The binder covers a helix and its flanking loop residues on UPF0297 protein Halha_2067, from the Terrabacteria group. This surface is rich in acidic side chains at one end and runs through isoleucine and valine to a tyrosine and a leucine at the other.

Target sequence: MNDFDKTMMFKVDKEEESKVAKVLKEVYQALEERDYNPINQIVGYILSGDPAYITSHQNARSKIRQFERDEIIEELVKNYLKD

The binder is a 94-residue miniprotein that faces the target with helices 1 and 3.

Starting sequence: GLSPAKLRKLDIVAGLIEMIGQMRLERFARERIAAGEESAAAVRRRAARVGRRIRRIAEEVKKRLREEAMTEKQAKKLFRDTFEAIYAELEEVA

All structures and binding outcomes here are computed predictions, not laboratory measurements. Each variant is made from, and compared with, the best design so far, called the parent sequence. Swaps are always in the binder, and target residues are marked as such.

## Variant 1

Q: Lys9 in helix 1 rests against target Tyr80, while Val61 in helix 2 has no steady target contact. Does swapping Lys9 to Glu and Val61 to Thr strengthen predicted binding?

A: Yes, it strengthens predicted binding, and both swaps are carried forward. Glu9 still lies against target Tyr80 and adds a hydrogen bond to it. Thr61 makes no steady contact, so that bond is the likelier cause, though neither swap is tried alone.

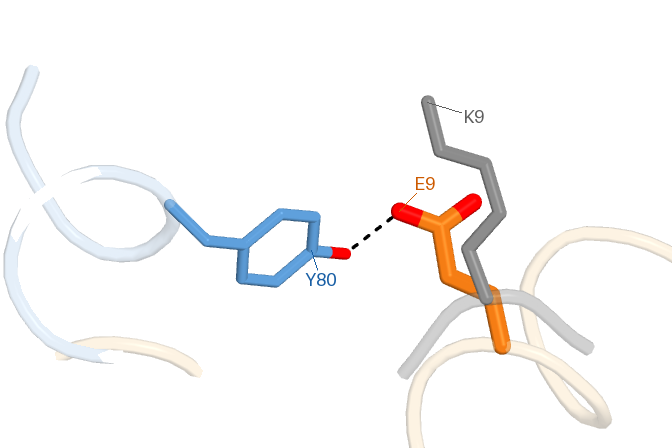
Lys9 to Glu beside target Tyr80, with the old side chain gray, the new one orange and the target residue blue. Each close-up shows one of several predicted models, with close polar atoms joined by dashes; the text goes by what most predictions agree on, which may be fewer bonds.

## Variant 2

Q: Phe83 in helix 3 touches target Val77 and Leu81. Any binding penalty from Phe83 to Asn?

A: Yes, a large predicted penalty, so Phe83 stays. The binder can no longer be placed confidently on the target. A small polar amide probably makes a poor cover for this hydrophobic patch.

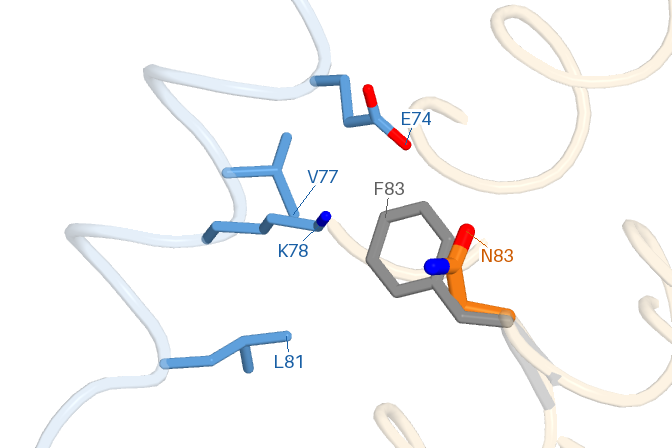
Phe83 to Asn, overlaid on the parent's pose, with target Glu74, Val77, Lys78 and Leu81.

## Variant 3

Q: Phe79 in helix 3 leans on target Leu81. If the binder carried Phe79 to Leu, would its binding get stronger?

A: Yes, it is predicted to get stronger, and Leu79 joins the parent sequence. Leucine keeps the contact, while binder Lys76 now reaches target Tyr80 and binder Arg80 reaches target Leu81. The smaller side chain may let helix 3 settle more snugly.

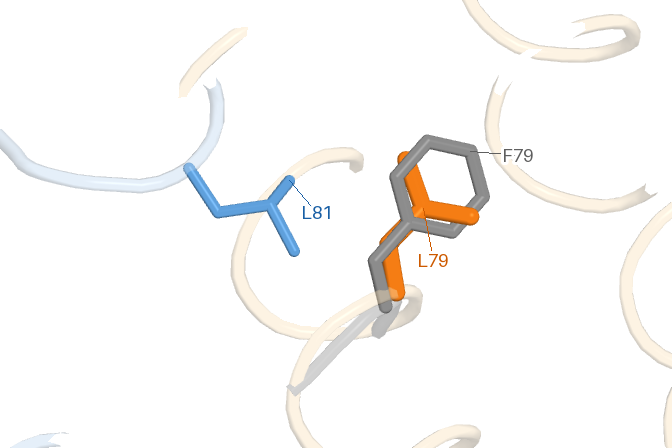
Phe79 to Leu beside target Leu81, with the old binder overlaid on the new pose.

## Variant 4

Q: Glu9 hydrogen-bonds to target Tyr80, Leu10 grazes the same residue, and Tyr87 in helix 3 hydrogen-bonds to target Glu74. What would you expect from Glu9 to Met, Leu10 to Ile and Tyr87 to Arg?

A: Expect much weaker binding, and the parent sequence stands. Met9 and Ile10 both touch target Tyr80, but Arg87 finds no steady partner. The lost hydrogen bonds may contribute, though the blame cannot be divided among the swaps.

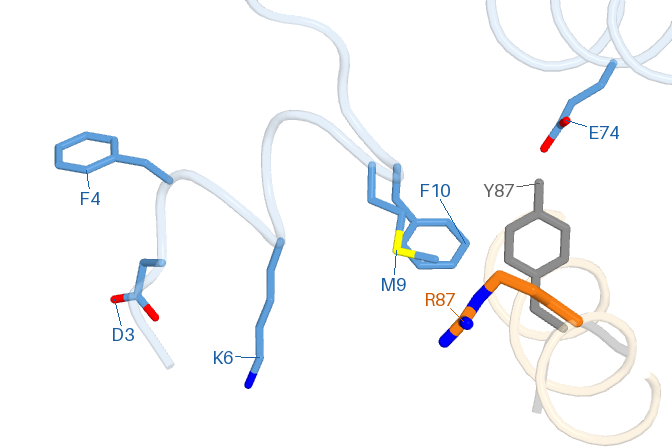
Tyr87 to Arg, with target Asp3, Phe4, Lys6, Met9, Phe10 and Glu74.

## Variant 5

Q: In helix 1, Leu10 grazes target Tyr80 and Phe28 has no steady target contact. Suppose Leu10 to Trp and Phe28 to Asp were present. Would this become a poorer binder?

A: Yes, a far poorer one in the prediction, and neither swap is kept. Trp10 lies against target Tyr80 and binder Val13 reaches target Leu81, but binder Lys76 loses its packing and backbone hydrogen bond with target Tyr80. The bulky indole may crowd this end of the site, or Asp28 may be unwelcome near an acidic surface.

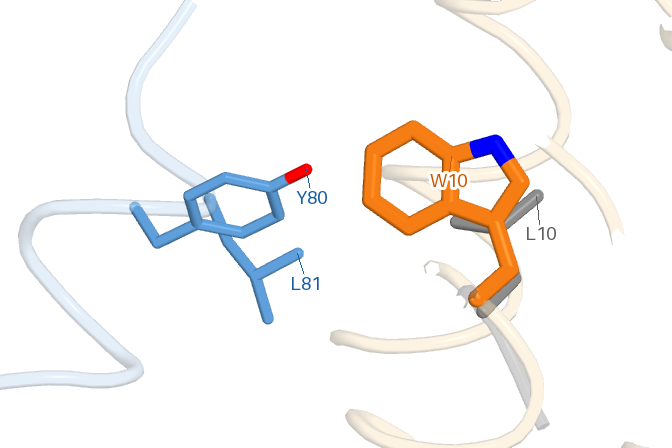
Leu10 to Trp, with target Tyr80 and Leu81.

## Variant 6

Q: Tyr87 hydrogen-bonds to target Glu74. True or false: Tyr87 to His makes this a weaker binder.

A: False; its predicted binding barely shifts, and the parent sequence keeps Tyr87. His87 has no lasting contact, while binder Met19 picks up target Ile73. The tyrosine's hydrogen bond appears dispensable.

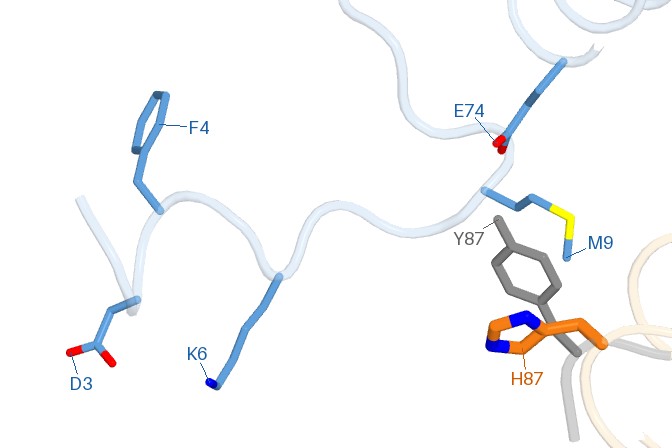
Tyr87 to His, with target Asp3, Phe4, Lys6, Met9 and Glu74.

## Variant 7

Q: Arg24 in helix 1 forms salt bridges with target Asp70 and Glu74. Does Arg24 to His strengthen binding?

A: No, predicted binding gets much weaker, so Arg24 stays. His24 hydrogen-bonds to target Asp70 and binder Ile20 gains target Val77, but the salt bridges vanish, as does the one from binder Arg27 to target Glu68. Shorter and mostly neutral, histidine probably cannot satisfy this acidic cluster.

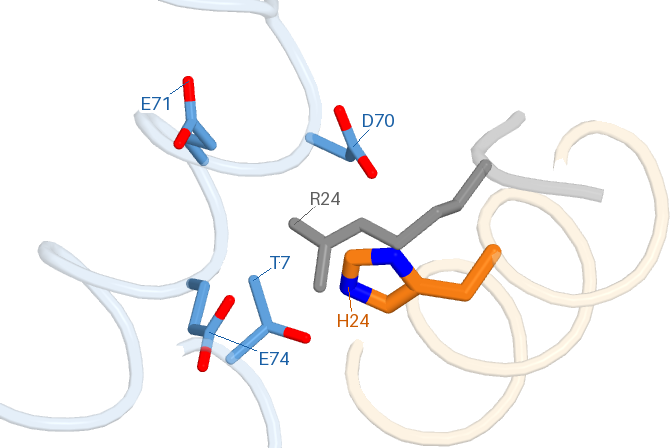
Arg24 to His, with target Thr7, Asp70, Glu71 and Glu74.

## Variant 8

Q: Glu9 bonds to target Tyr80, Met23 in helix 1 lies across target Arg69 and Asp70, and Glu84 in helix 3 has no steady target partner. Any binding penalty from Glu9 to Ile, Met23 to Asp and Glu84 to Ile?

A: Yes, a predicted penalty, and the swaps are dropped. Ile9 only brushes target Tyr80. Asp23 forms a salt bridge with target Arg69 but sits close to the negative target Asp70. That repulsion and the lost hydrogen bond may outweigh Ile84's new contacts with target Lys6 and Phe10.

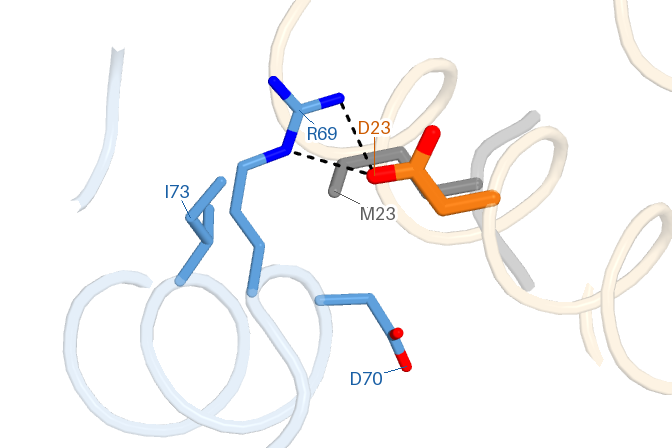
Met23 to Asp, with target Arg69, Asp70 and Ile73.

## Variant 9

Q: Along helix 1, Glu9 bonds to target Tyr80, Ile17 touches target Val77, and Ile20 touches target Ile73 and Glu74. If the binder carried Glu9 to Leu, Ile17 to Ala and Ile20 to Met, would binding get stronger?

A: No, it is predicted to weaken instead, so the parent sequence stands. Leu9 meets target Tyr80 without a hydrogen bond, Ala17 loses target Val77, and Met20 shifts to target Asp70 and Ile73. New packing by binder Met19 and Met23 apparently does not compensate.

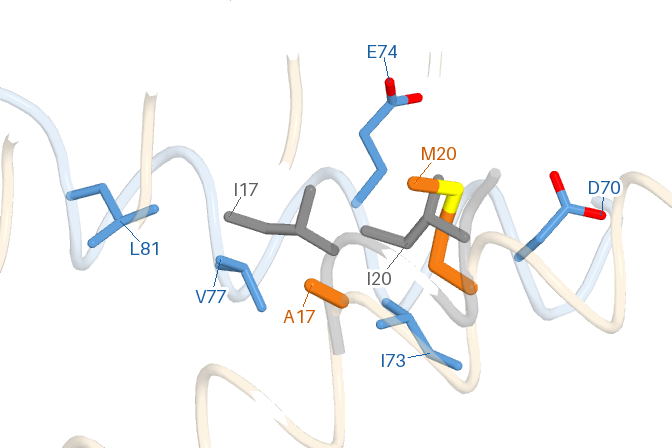
Ile20 to Met and Ile17 to Ala, with target Asp70, Ile73, Glu74, Val77 and Leu81.

## Variant 10

Q: Met23 touches target Arg69 and Asp70. Lys76 in helix 3 lies along target Tyr80 and Leu81, bonding to the tyrosine's backbone. What would you expect from Met23 to Tyr and Lys76 to Phe?

A: Expect weaker binding, likely; neither swap is kept. Tyr23 meets target Asp70 and Ile73. Phe76 keeps the lysine's neighbors but has no side-chain donor for the hydrogen bond. Either that loss or the rigid ring at position 23 could be responsible.

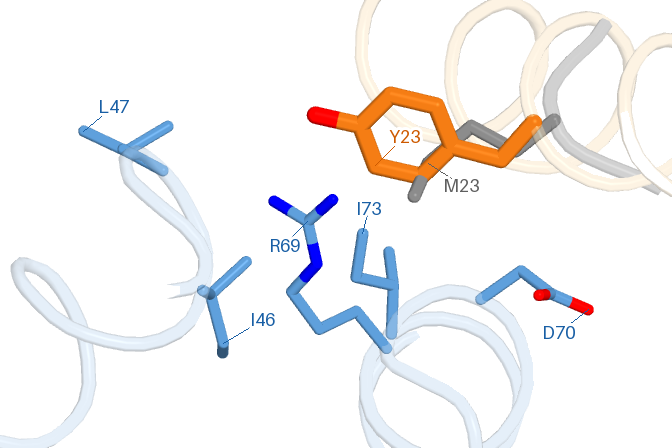
Met23 to Tyr, with target Ile46, Leu47, Arg69, Asp70 and Ile73.

## Variant 11

Q: Ile17 touches target Val77, Tyr87 bonds to target Glu74, and neighboring Ala88 has no steady target contact. Suppose Ile17 to Met, Tyr87 to Gln and Ala88 to Leu were present. Would this become a poorer binder?

A: No, it is predicted to be about as good as before, and the parent sequence is unchanged. Met17 still covers target Val77, Gln87 and Leu88 make no steady contact, and binder Glu9 loses its packing against target Tyr80. Methionine seems a workable hydrophobic stand-in at position 17.

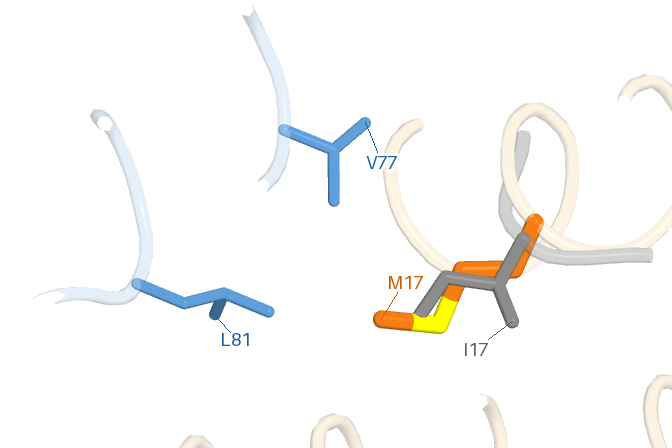
Ile17 to Met, with target Val77 and Leu81.

## Variant 12

Q: Val13 in helix 1 sits against target Tyr80. True or false: Val13 to Lys makes this a weaker binder.

A: True, it becomes far weaker in the prediction, so Val13 stays. No reliable bound arrangement emerges. A long, charged side chain is probably hard to bury against this hydrophobic stretch.

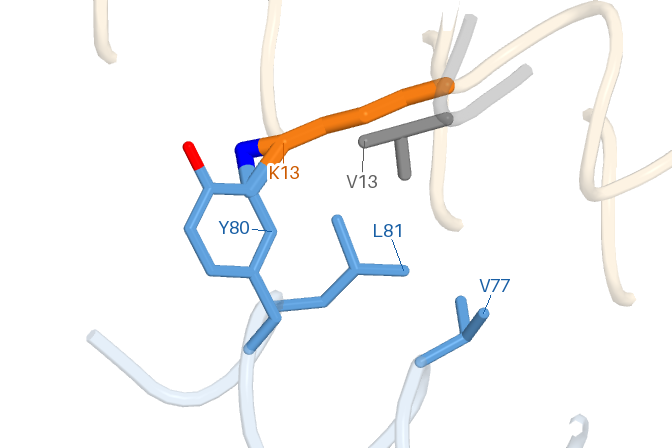
Val13 to Lys, with target Val77, Tyr80 and Leu81.

## Variant 13

Q: Glu9 bonds to target Tyr80, while Phe28 and helix 3's Leu90 have no steady target contact. Does swapping Glu9 to Met, Phe28 to Trp and Leu90 to Tyr strengthen binding?

A: No, computed binding gets weaker, and the swaps are dropped. Met9 touches target Tyr80 without a hydrogen bond, neither new ring engages the target, and binder Tyr87 loses its bond to target Glu74. Since that last bond seems dispensable, position 9 is a plausible but unproven cause.

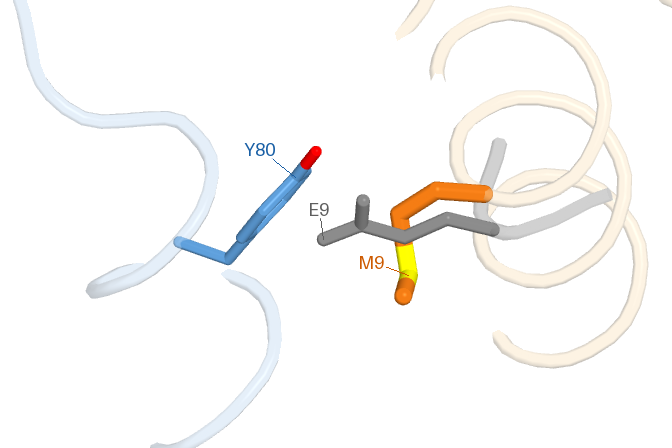
Glu9 to Met, with target Tyr80.

## Variant 14

Q: Val13 touches target Tyr80, Leu79 touches target Leu81, and Leu90 has no steady target partner. Any binding penalty from Val13 to Phe, Leu79 to Arg and Leu90 to Phe?

A: Yes, a large predicted penalty, so the parent sequence stands. The complex is too uncertain for contacts to be read. Extra bulk at position 13 and a charge beside target Leu81 are both reasonable suspects.

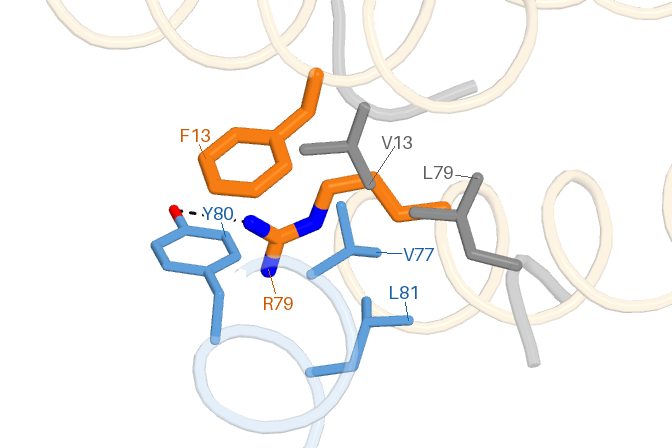
Val13 to Phe and Leu79 to Arg, with target Val77, Tyr80 and Leu81.

## Variant 15

Q: Met23 lies across target Arg69 and Asp70. If the binder carried Met23 to Arg, would its binding get stronger?

A: No, it is predicted to weaken sharply, so Met23 stays. Arg23 brings a positive charge close to target Arg69, and binder Arg24 loses its packing against target Asp70. With opposite target charges side by side, either charge at position 23 probably meets some repulsion, which neutral methionine avoids.

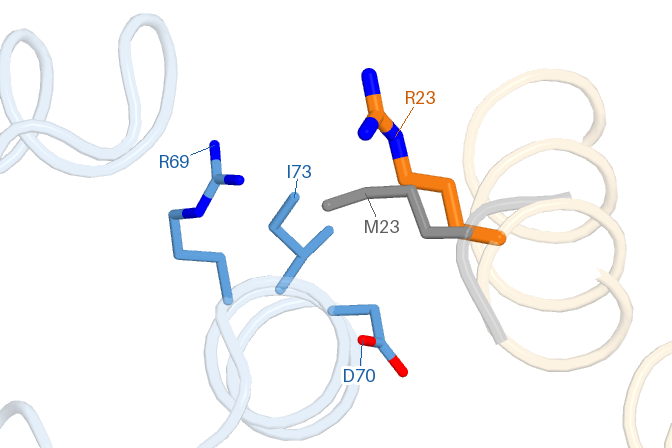
Met23 to Arg, with target Arg69, Asp70 and Ile73.

## Variant 16

Q: Val13 touches target Tyr80, and Leu16, a helical turn away, covers target Ile73 and Val77. What would you expect from Val13 to Leu and Leu16 to Ala?

A: Expect much weaker binding; neither swap is kept. Leu13 still meets target Tyr80, but Ala16 hardly reaches target Ile73 and Val77, and binder Lys76 loses its bond to the target backbone. Alanine probably leaves a hydrophobic gap, though the larger Leu13 may also disturb the fit.

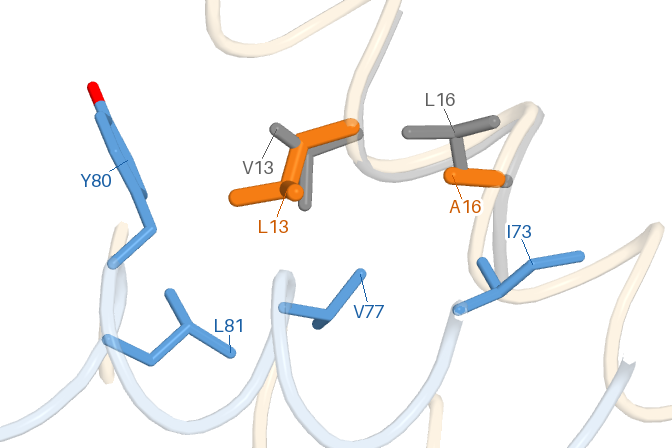
Val13 to Leu and Leu16 to Ala, with target Ile73, Val77, Tyr80 and Leu81.

## Variant 17

Q: Arg8 in helix 1 and Ala41 in helix 2 have no steady target contact, while Phe83 touches target Glu74 and Val77 in this parent sequence. Suppose Arg8 to Glu, Ala41 to Glu and Phe83 to Met were present. Would this become a poorer binder?

A: No, it is predicted to be a better one, and all three swaps are carried forward. Met83 lies against target Val77 and Lys78, and binder Met19 gains target Ile73. Flexible methionine may fit better than the ring while keeping the hydrophobic character asparagine lacks. The new glutamates make no steady contact but could help indirectly.

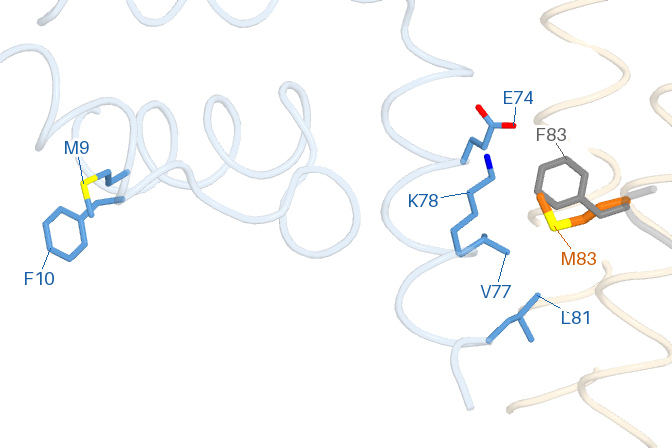
Phe83 to Met, with target Met9, Phe10, Glu74, Val77, Lys78 and Leu81.

## Variant 18

Q: Arg27 in helix 1 forms salt bridges with target Glu68 and Asp70. True or false: Arg27 to Asn makes this a weaker binder.

A: True, predicted binding becomes weaker, so Arg27 stays. Asn27 only skims target Asp70, probably lacking both the reach and the charge to hold these acidic residues.

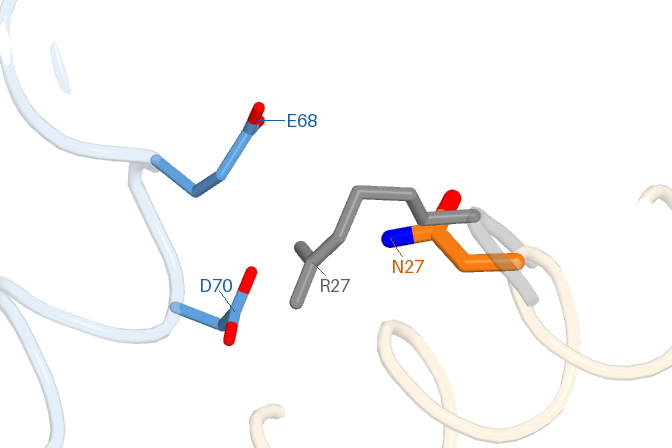
Arg27 to Asn, with target Glu68 and Asp70.

## What the predictions favor

The best design overall is variant 17, predicted to be far better than the start. It carries Arg8 to Glu, Lys9 to Glu, Ala41 to Glu, Val61 to Thr, Phe79 to Leu and Phe83 to Met.

Final sequence: GLSPAKLEELDIVAGLIEMIGQMRLERFARERIAAGEESAEAVRRRAARVGRRIRRIAEETKKRLREEAMTEKQAKKLLRDTMEAIYAELEEVA

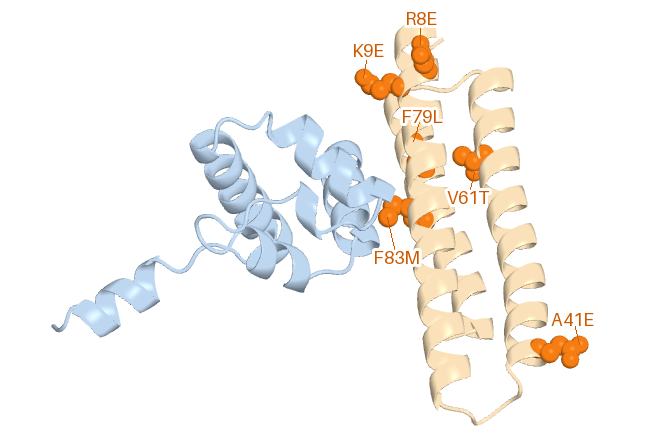
The final complex, with the target pale blue, the binder pale orange and the side chains that differ from the start as orange spheres.

At the acidic end of the site, the predictions favor long, positive side chains, with binder Arg24 and Arg27 pairing with target Glu68, Asp70 and Glu74. Beside them, neutral, flexible Met23 suits the neighborhood of target Arg69.

Over target Ile73, Val77, Tyr80 and Leu81, they favor moderately sized hydrophobic side chains: binder Val13, Leu16, Ile17 and Ile20 from helix 1, with Leu79 and Met83 from helix 3. Hydrogen bonds from binder Glu9 and Lys76 to target Tyr80 also accompany the better designs, although neither position is changed alone. The bond from binder Tyr87 appears optional.

The clearest things to avoid in the binder are a positive charge at position 13 or 23, a small polar residue at 83, and the loss of arginine at 24 or 27. Combined swaps also argue, less firmly, against alanine at 16 or 17 and bulky rings at 10, 13 or 23.